# A helical minibinder against a Streptomyces STAS domain

The surface this binder covers, on a STAS domain-containing protein from Streptomyces, is made of helices and their neighbouring loops. It mixes hydrophobic side chains with small polar ones and has an acidic loop along one side.

Target: MPDSVSRPTCIVEQYTSEGSWVVVVRGDLDMDTVPALREAMERAASALPVLILDVSEVSFADSTALNLLLRIHQTTTLRIAAAPAQMLRMLEVTGTDQVLNLYPSTEQACAATTR

Starting binder, 74 residues: SSFDAEELLREIMEELMKEFGIDESHAEEVDKFYENMADLVDYLPKIMSRESLESFIRQEIELFFGKLLREEAQ

Backbone model:
Amino acid sequence: MPDSVSRPTCIVEQYTSEGSWVVVVRGDLDMDTVPALREAMERAASALPVLILDVSEVSFADSTALNLLLRIHQTTTLRIAAAPAQMLRMLEVTGTDQVLNLYPSTEQACAATTR
Amino acid sequence: SSFDAEELLREIMEELMKEFGIDESHAEEVDKFYENMADLVDYLPKIMSRESLESFIRQEIELFFGKLLREEAQ
């Protein structure tokens, strides 16, 4: 059974709010943790029209994380909430901060009406 | 732009593997990282110059190799 093998995960909580699916993550977003996160985000995106990723407790994100965010963004309404400084620097250097929908907080991402 | 971003990635990867002394013992992790970067660098030239992309690729590979070697030493 494919689910009998435990994999590292960064997901700490998932819930719904006002038609949005919220995934809360912590720690490292990298090659080890992204596969489980990708599956959860894809499942959430198939269930509700808006997916919110709360990254407030992320300590590190690399190119693997960036690739995931861009791929999900292309197929769903993805909102990224509370990006820490390290993540913001990567997004700014690559110009992807102009592509991704960034919000200062999960509350603001939930309340948004456009993207 | 009209440059081969995957060729750029491959060249920088080979250069940094020699610089950091990354050998076959890390092949599986390096292959997985390379595949992710190859996917990403197919997209990034739509929004980045070649110079900016080269700098980003170098930085990301250096961070990955640094982490890889640091974990091995522990």
């Amino acid at each position: 059974m494919p689910d009998s093998v435990s994999r590292p995960t960064c997901i700490v909580e998932q819930y719904t709010s006002e038609g949005s699916w919220v995934v809360v993550v912590r720690g490292d977003l990298d090659m080890d943790t992204v596969p489980a996160l990708r599956e959860a985000m894809e499942r959430a995106a198939s269930a509700l029209p808006v997916l919110i990723l709360d990254v407030s407790e992320v300590s590190f994100a690399d190119s693997t994380a960036l690739n995931l965010l861009l791929r999900i963004h292309q197929t769903t309404t993805l909102r990224i909430a509370a990006a820490p400084a390290q993540m913001l620097r990567m997004l700014e250097v690559t110009g992807t901060d102009q592509v991704l929908n960034l919000y200062p907080s999960t509350e603001q991402a939930c309340a948004a009406t456009t993207r | 732009s009209s440059f081969d971003a995957e060729e750029l990635l491959r060249e920088i990867m080979e250069e940094l593997m020699k610089e950091f002394g990354i050998d076959e013992s890390h092949a599986e992790e390096v292959d997985k990282f390379y595949e992710n970067m190859a996917d990403l660098v197919d997209y990034l030239p739509k929004i980045m110059s070649r110079e900016s992309l080269e700098s980003f690729i170098r930085q990301e590979i250096e961070l990955f190799f640094g982490k890889l070697l640091r974990e091995e030493a522990q």

The binder's second and third helices lie across the target's helical stretch from Ser63 to Arg71, reaching Thr94 and Thr96 in one direction and the loop around Met31 in the other. Every structure and outcome described here is a computational prediction, and nothing has been measured. Each mutant is made from the running best and compared with it. Substitutions are always in the binder.

## 1. L44F+F64Y

Binder Leu44, in helix 2, only grazes the target's Thr94 and Thr96, while Phe64, in helix 3, rests against the target's Met31. The mutant is far inferior by the score, and no reliable binding arrangement is predicted. Extra bulk at 44 or a hydroxyl at 64 could be responsible, but the pairing hides which.

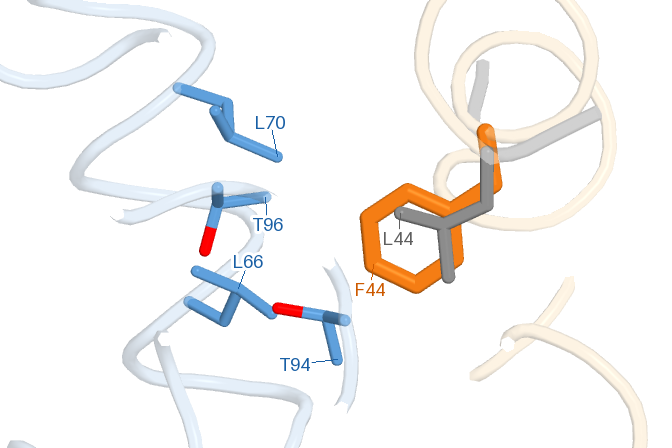
L44F near target Leu66, Leu70, Thr94 and Thr96, with the old side chain gray, the new one orange and target residues blue. Dashes in these pictures mark polar contacts in a single prediction; the text follows the consensus of the predictions, so the two can differ.

## 2. I47M+E60L

In the binder, Ile47 leans on target Thr96, and Glu60 lies against target Ser63, hydrogen bonding to its backbone. By the score this pair is far inferior, leaving the binder without a dependable placement. Leucine's side chain cannot make that hydrogen bond, a plausible cost, though the more flexible methionine may contribute too.

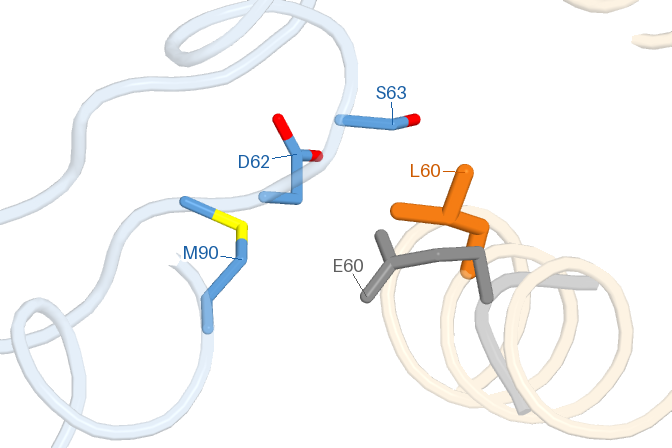
E60L, laid onto the earlier design's pose, with target Asp62, Ser63 and Met90.

## 3. F56E

The ring of binder Phe56, in helix 3, covers target Ser63 and Thr94. With glutamate there, the design is far inferior by the score and the complex cannot be modelled with confidence. Probably a carboxylate cannot replace the ring's broad nonpolar surface and is costly to shield from water.

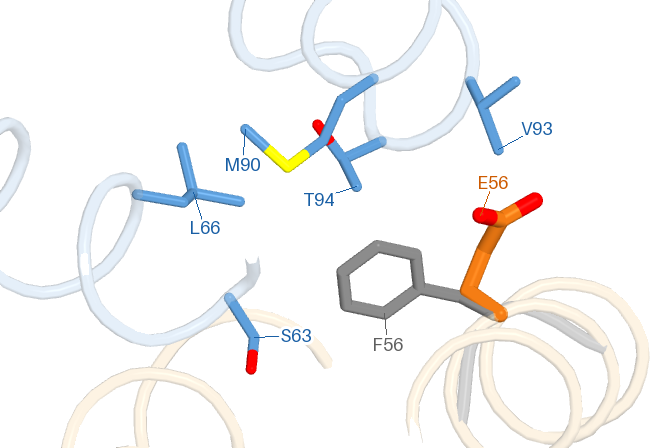
F56E, laid onto the earlier design's pose, with target Ser63, Leu66, Met90, Val93 and Thr94.

## 4. M37T+L40T

Both positions lie in binder helix 2, where Met37 just brushes target Ser63 and Leu40 nestles against Ser63, Leu66 and Asn67. The score puts the mutant far below the running best, and its position on the target is uncertain. Threonine is shorter, more polar and less favorable in a helix than either residue, so both substitutions are suspects.

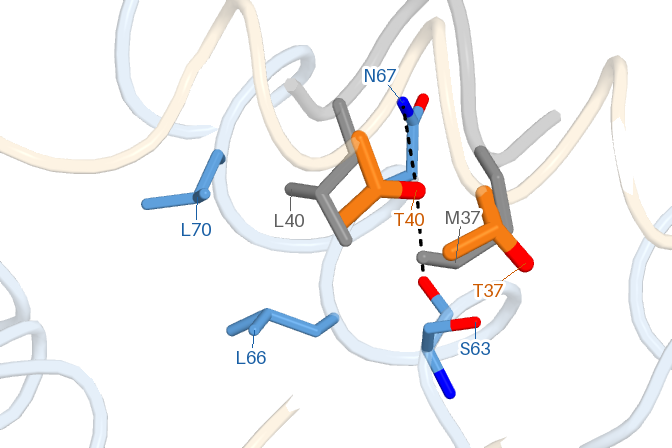
L40T and M37T beside target Ser63, Leu66, Asn67 and Leu70.

## 5. D39A+L40R

Binder Asp39 hydrogen bonds to target Asn67 and forms a salt bridge with Arg71, next to Leu40's contact with Ser63, Leu66 and Asn67. The result is far inferior by the score, with no convincing model of the complex. Alanine gives up both polar links and arginine brings charge to a nonpolar contact; either might be enough.

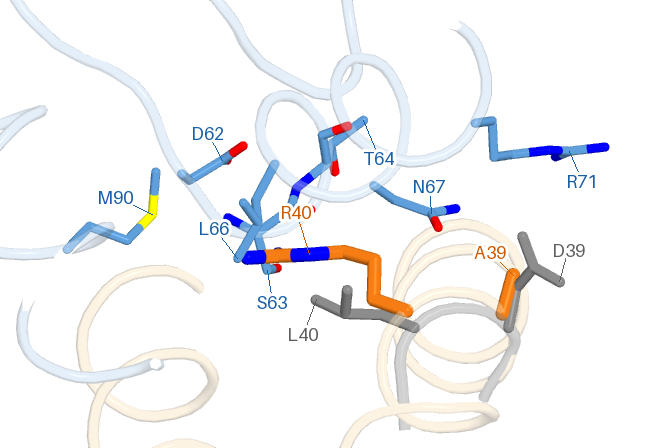
L40R and D39A, laid onto the earlier design's pose, with target Ser63, Leu66, Asn67 and Arg71.

## 6. L63I

Binder Leu63, in helix 3, has no consistent contact with the target. Its isomer proves superior by the score, and L63I enters the running best. Ile63 now meets the target's Phe60, a loop residue. Moving the branch closer to the backbone seems to present the same hydrophobic bulk in a shape that suits the ring.

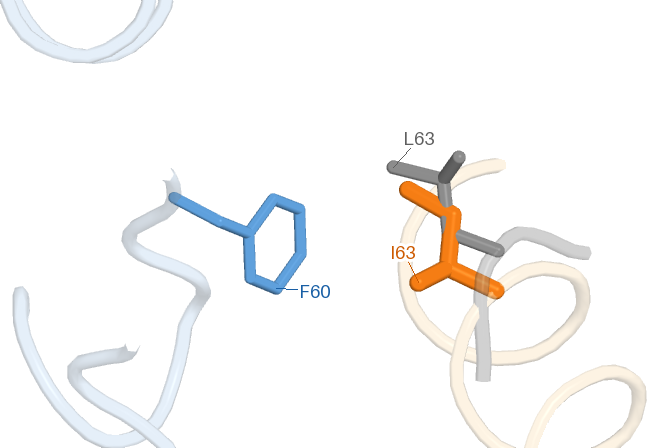
L63I and target Phe60.

## 7. E60Q+E71K

Binder Glu60 hydrogen bonds to both the backbone and side chain of target Ser63, while Glu71, further along helix 3, sits near the like charge of target Asp32. This mutant is superior by the score, and both substitutions are carried forward.

Gln60 keeps the Ser63 bonds, and Lys71 forms a salt bridge with Asp32. Binder Lys67 trades its bridge to Asp32 for one to target Asp28, Phe56 gains contact with target Met90, and Asn36 loses a hydrogen bond to target Asn67. Turning repulsion into attraction is an appealing explanation, but neutralizing position 60 may also help near this acidic surface, and neither is tested alone.

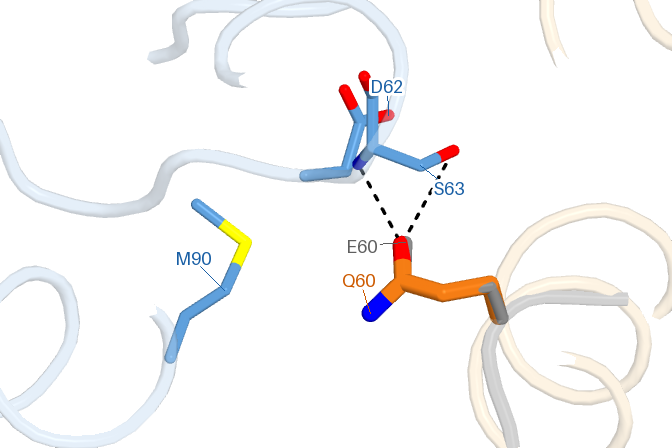
E60Q with target Asp62, Ser63 and Met90.

## 8. D39E+L68I

Binder Asp39 links to target Asn67 and Arg71, whereas Leu68, in helix 3, has no regular target partner. The score is essentially unchanged, so neither substitution is kept. Glu39 preserves both links and adds packing against those residues, Ile68 remains out of steady contact, and binder Lys67 loses its bridge to target Asp28. The longer acid apparently does the same job.

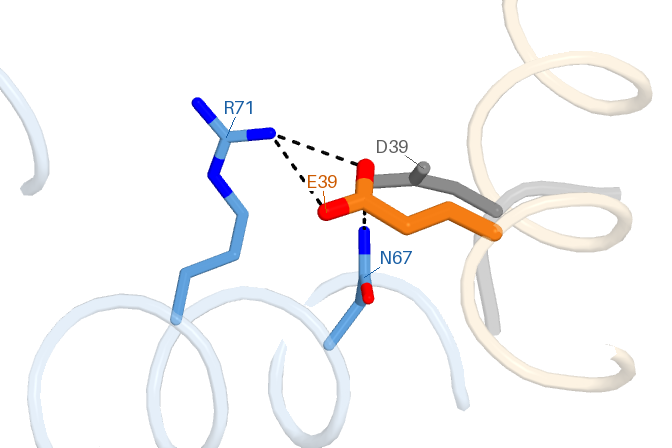
D39E with target Asn67 and Arg71.

## 9. N36T

Binder Asn36, in helix 2, hydrogen bonds to target Thr64 and touches both Thr64 and Asn67. Threonine comes out level by the score and is not adopted. It keeps the packing but drops the hydrogen bond, and the bridge from binder Lys67 to target Asp28 also goes. Neither polar link looks essential.

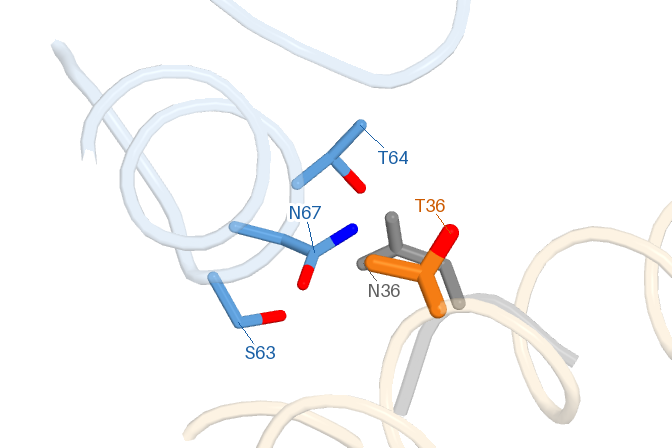
N36T with target Ser63, Thr64 and Asn67.

## 10. S49T+F64N

Ser49 lies in a binder loop without lasting target contact, and binder Phe64 rests on target Met31. Together the substitutions are far inferior by the score. Thr49 still has no steady partner, while Asn64 only skims target Met31, Asp62, Ser63 and Thr64. Binder Glu29 also loses Met31, and Asn36 loses target Asn67. Removing the ring probably loosens this end of the interface, although S49T cannot be excluded.

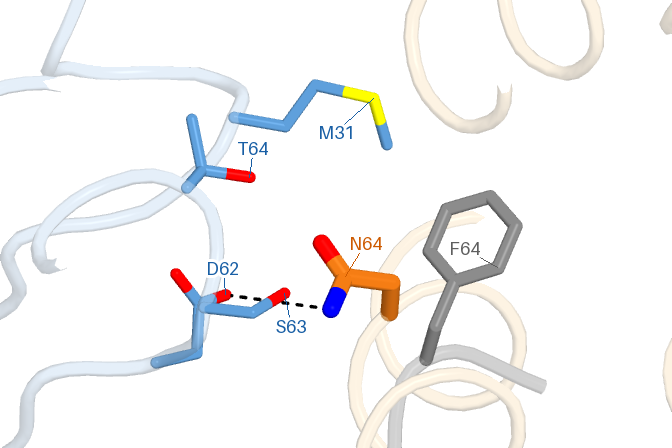
F64N with target Met31, Asp62, Ser63 and Thr64.

## 11. E28P+I47L

Binder Glu28, early in helix 2, makes no sustained target contact, and Ile47, at the far end, touches target Thr96. The score barely distinguishes this mutant from the running best, which stays. Leu47 reaches target Val99 as well as Thr96, Pro28 has no steady contact, and binder Lys67 lets go of target Asp28. Proline is often tolerated near a helix's start, and position 47 seems to accept either isomer.

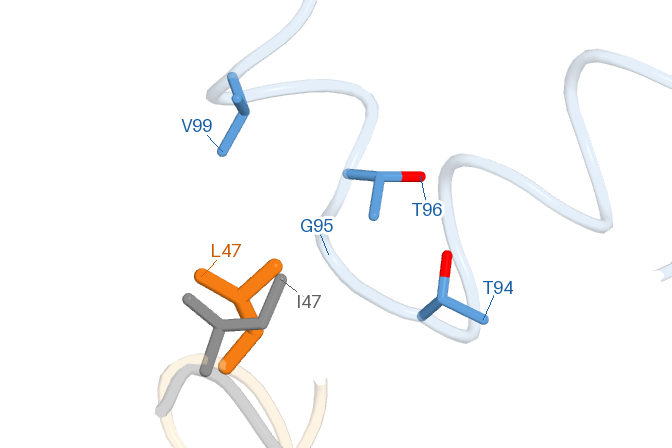
I47L with target Thr94, Gly95, Thr96 and Val99.

## 12. L40Q

Here binder Leu40, seated against target Ser63, Leu66 and Asn67, changes alone. Glutamine is far inferior by the score, and the prediction finds no trustworthy docking. Since glutamine is uncharged and of broadly similar size, the likely problem is a polar amide where the target's Leu66 favors hydrocarbon.

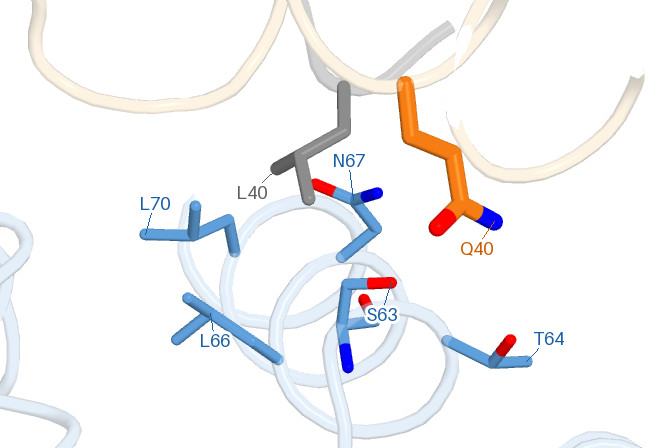
L40Q among target Ser63, Thr64, Leu66, Asn67 and Leu70.

## 13. D39E

Binder Asp39, the partner of target Asn67 and Arg71, is now lengthened without a companion substitution. By the score it is a tie, and aspartate stays. Glu39 retains the hydrogen bond and salt bridge, while binder Asn36 exchanges its packing against target Thr64 and Asn67 for a hydrogen bond to Asn67. Arginine's flexibility may let it accommodate either acid.

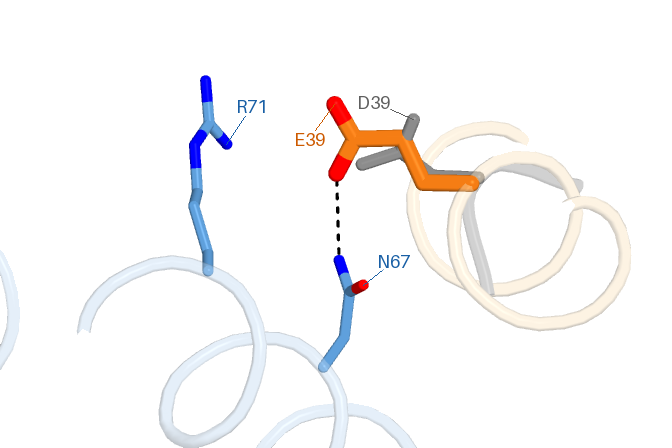
D39E beside target Asn67 and Arg71.

## 14. K32Q+Q60N

Binder Lys32, in helix 2, lightly touches target Met31, and Gln60 hydrogen bonds to target Ser63. The mutant is inferior by the score and is set aside. Yet Asn60 keeps the Ser63 bonds, and binder Gln32 and Phe33 both settle against Met31, so the contacts do not explain the decline. A shorter amide at 60 or the lost positive charge at 32 might matter.

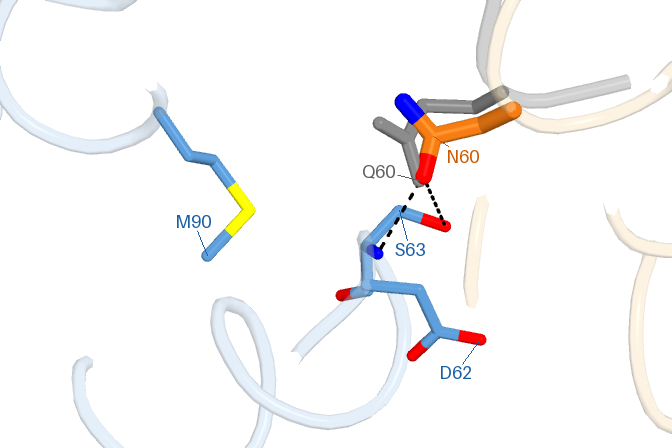
Q60N with target Asp62, Ser63 and Met90.

## 15. L40K

Lysine takes the place of binder Leu40 against target Ser63, Leu66 and Asn67. The outcome is far inferior by the score, with no credible bound arrangement. Lysine's methylenes apparently cannot make up for its charged tip. Threonine, arginine, glutamine and lysine are all more polar than leucine, which fits a need for hydrophobic packing here, though only the last two are tested alone.

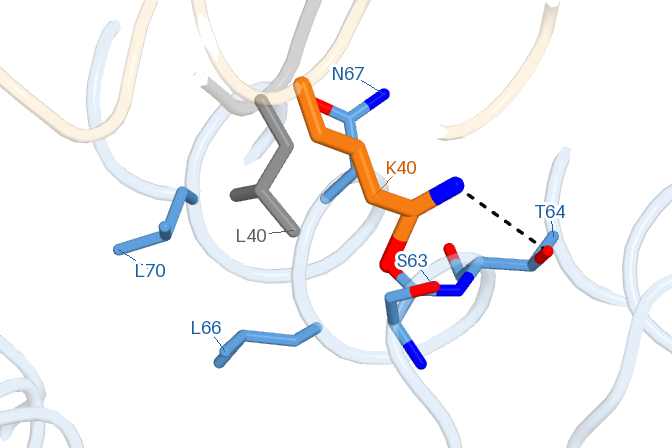
L40K among target Ser63, Thr64, Leu66, Asn67 and Leu70.

## 16. K32Y

Binder Lys32 has only a glancing contact with target Met31. Tyrosine leaves the score about where it was and is not retained. Its ring does lie against Met31, but as with glutamine at this position, closer contact comes with no predicted gain.

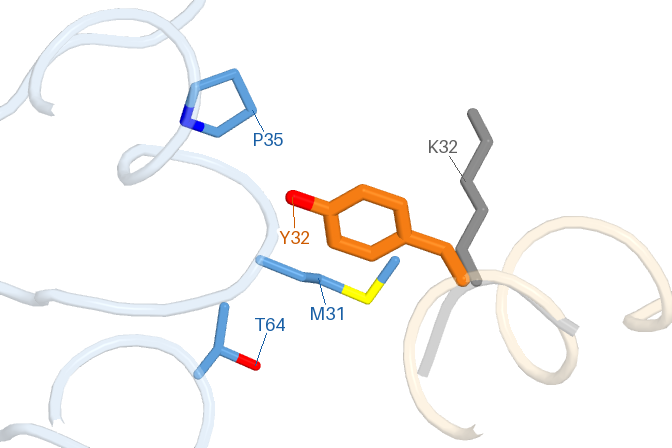
K32Y with target Met31, Pro35 and Thr64.

## What this target wants

The overall best is the mutant from step 7, carrying E60Q+L63I+E71K. It is far superior to the starting design by the score, and its interface is predicted with confidence.

Final binder: SSFDAEELLREIMEELMKEFGIDESHAEEVDKFYENMADLVDYLPKIMSRESLESFIRQQIEIFFGKLLRKEAQ

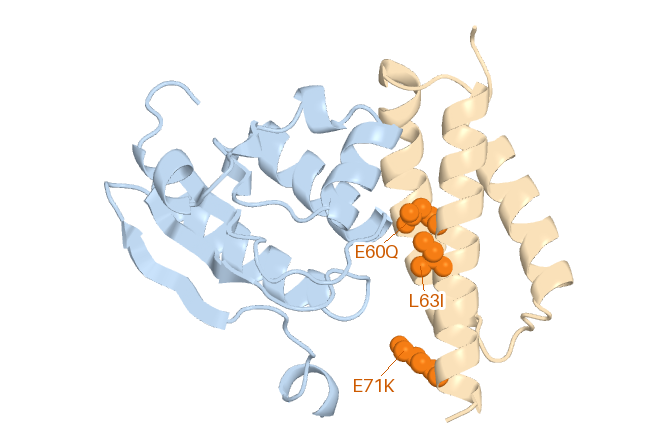
The final complex, with the target pale blue, the binder pale orange and the side chains that differ from the start as orange spheres.

The predictions favor a hydrophobic centre, with binder Leu40 against target Leu66 and Phe56 across target Ser63, Met90 and Thr94. They also favor isoleucine at binder position 63 against target Phe60 and, on evidence from paired substitutions, phenylalanine at 64 against target Met31. Binder Tyr43 and Met48 cover target Leu70 and Thr94, but are never varied.

Around that centre, the favored residues complement the target's polar groups: glutamine at binder position 60 for Ser63, either acid at 39 for Asn67 and Arg71, and lysines at 67 and 71 for the loop bearing Asp28, Asp30 and Asp32. Binder positions 32, 36 and 47 tolerate some change, but extra contact at 32 or 47 brings no predicted benefit.

The clearest things to avoid are polar or charged side chains at binder position 40 and an acid at 56. Less certainly, the predictions argue against replacing Phe64, removing the hydrogen bonding at 60, or facing the target's acidic loop with another acid.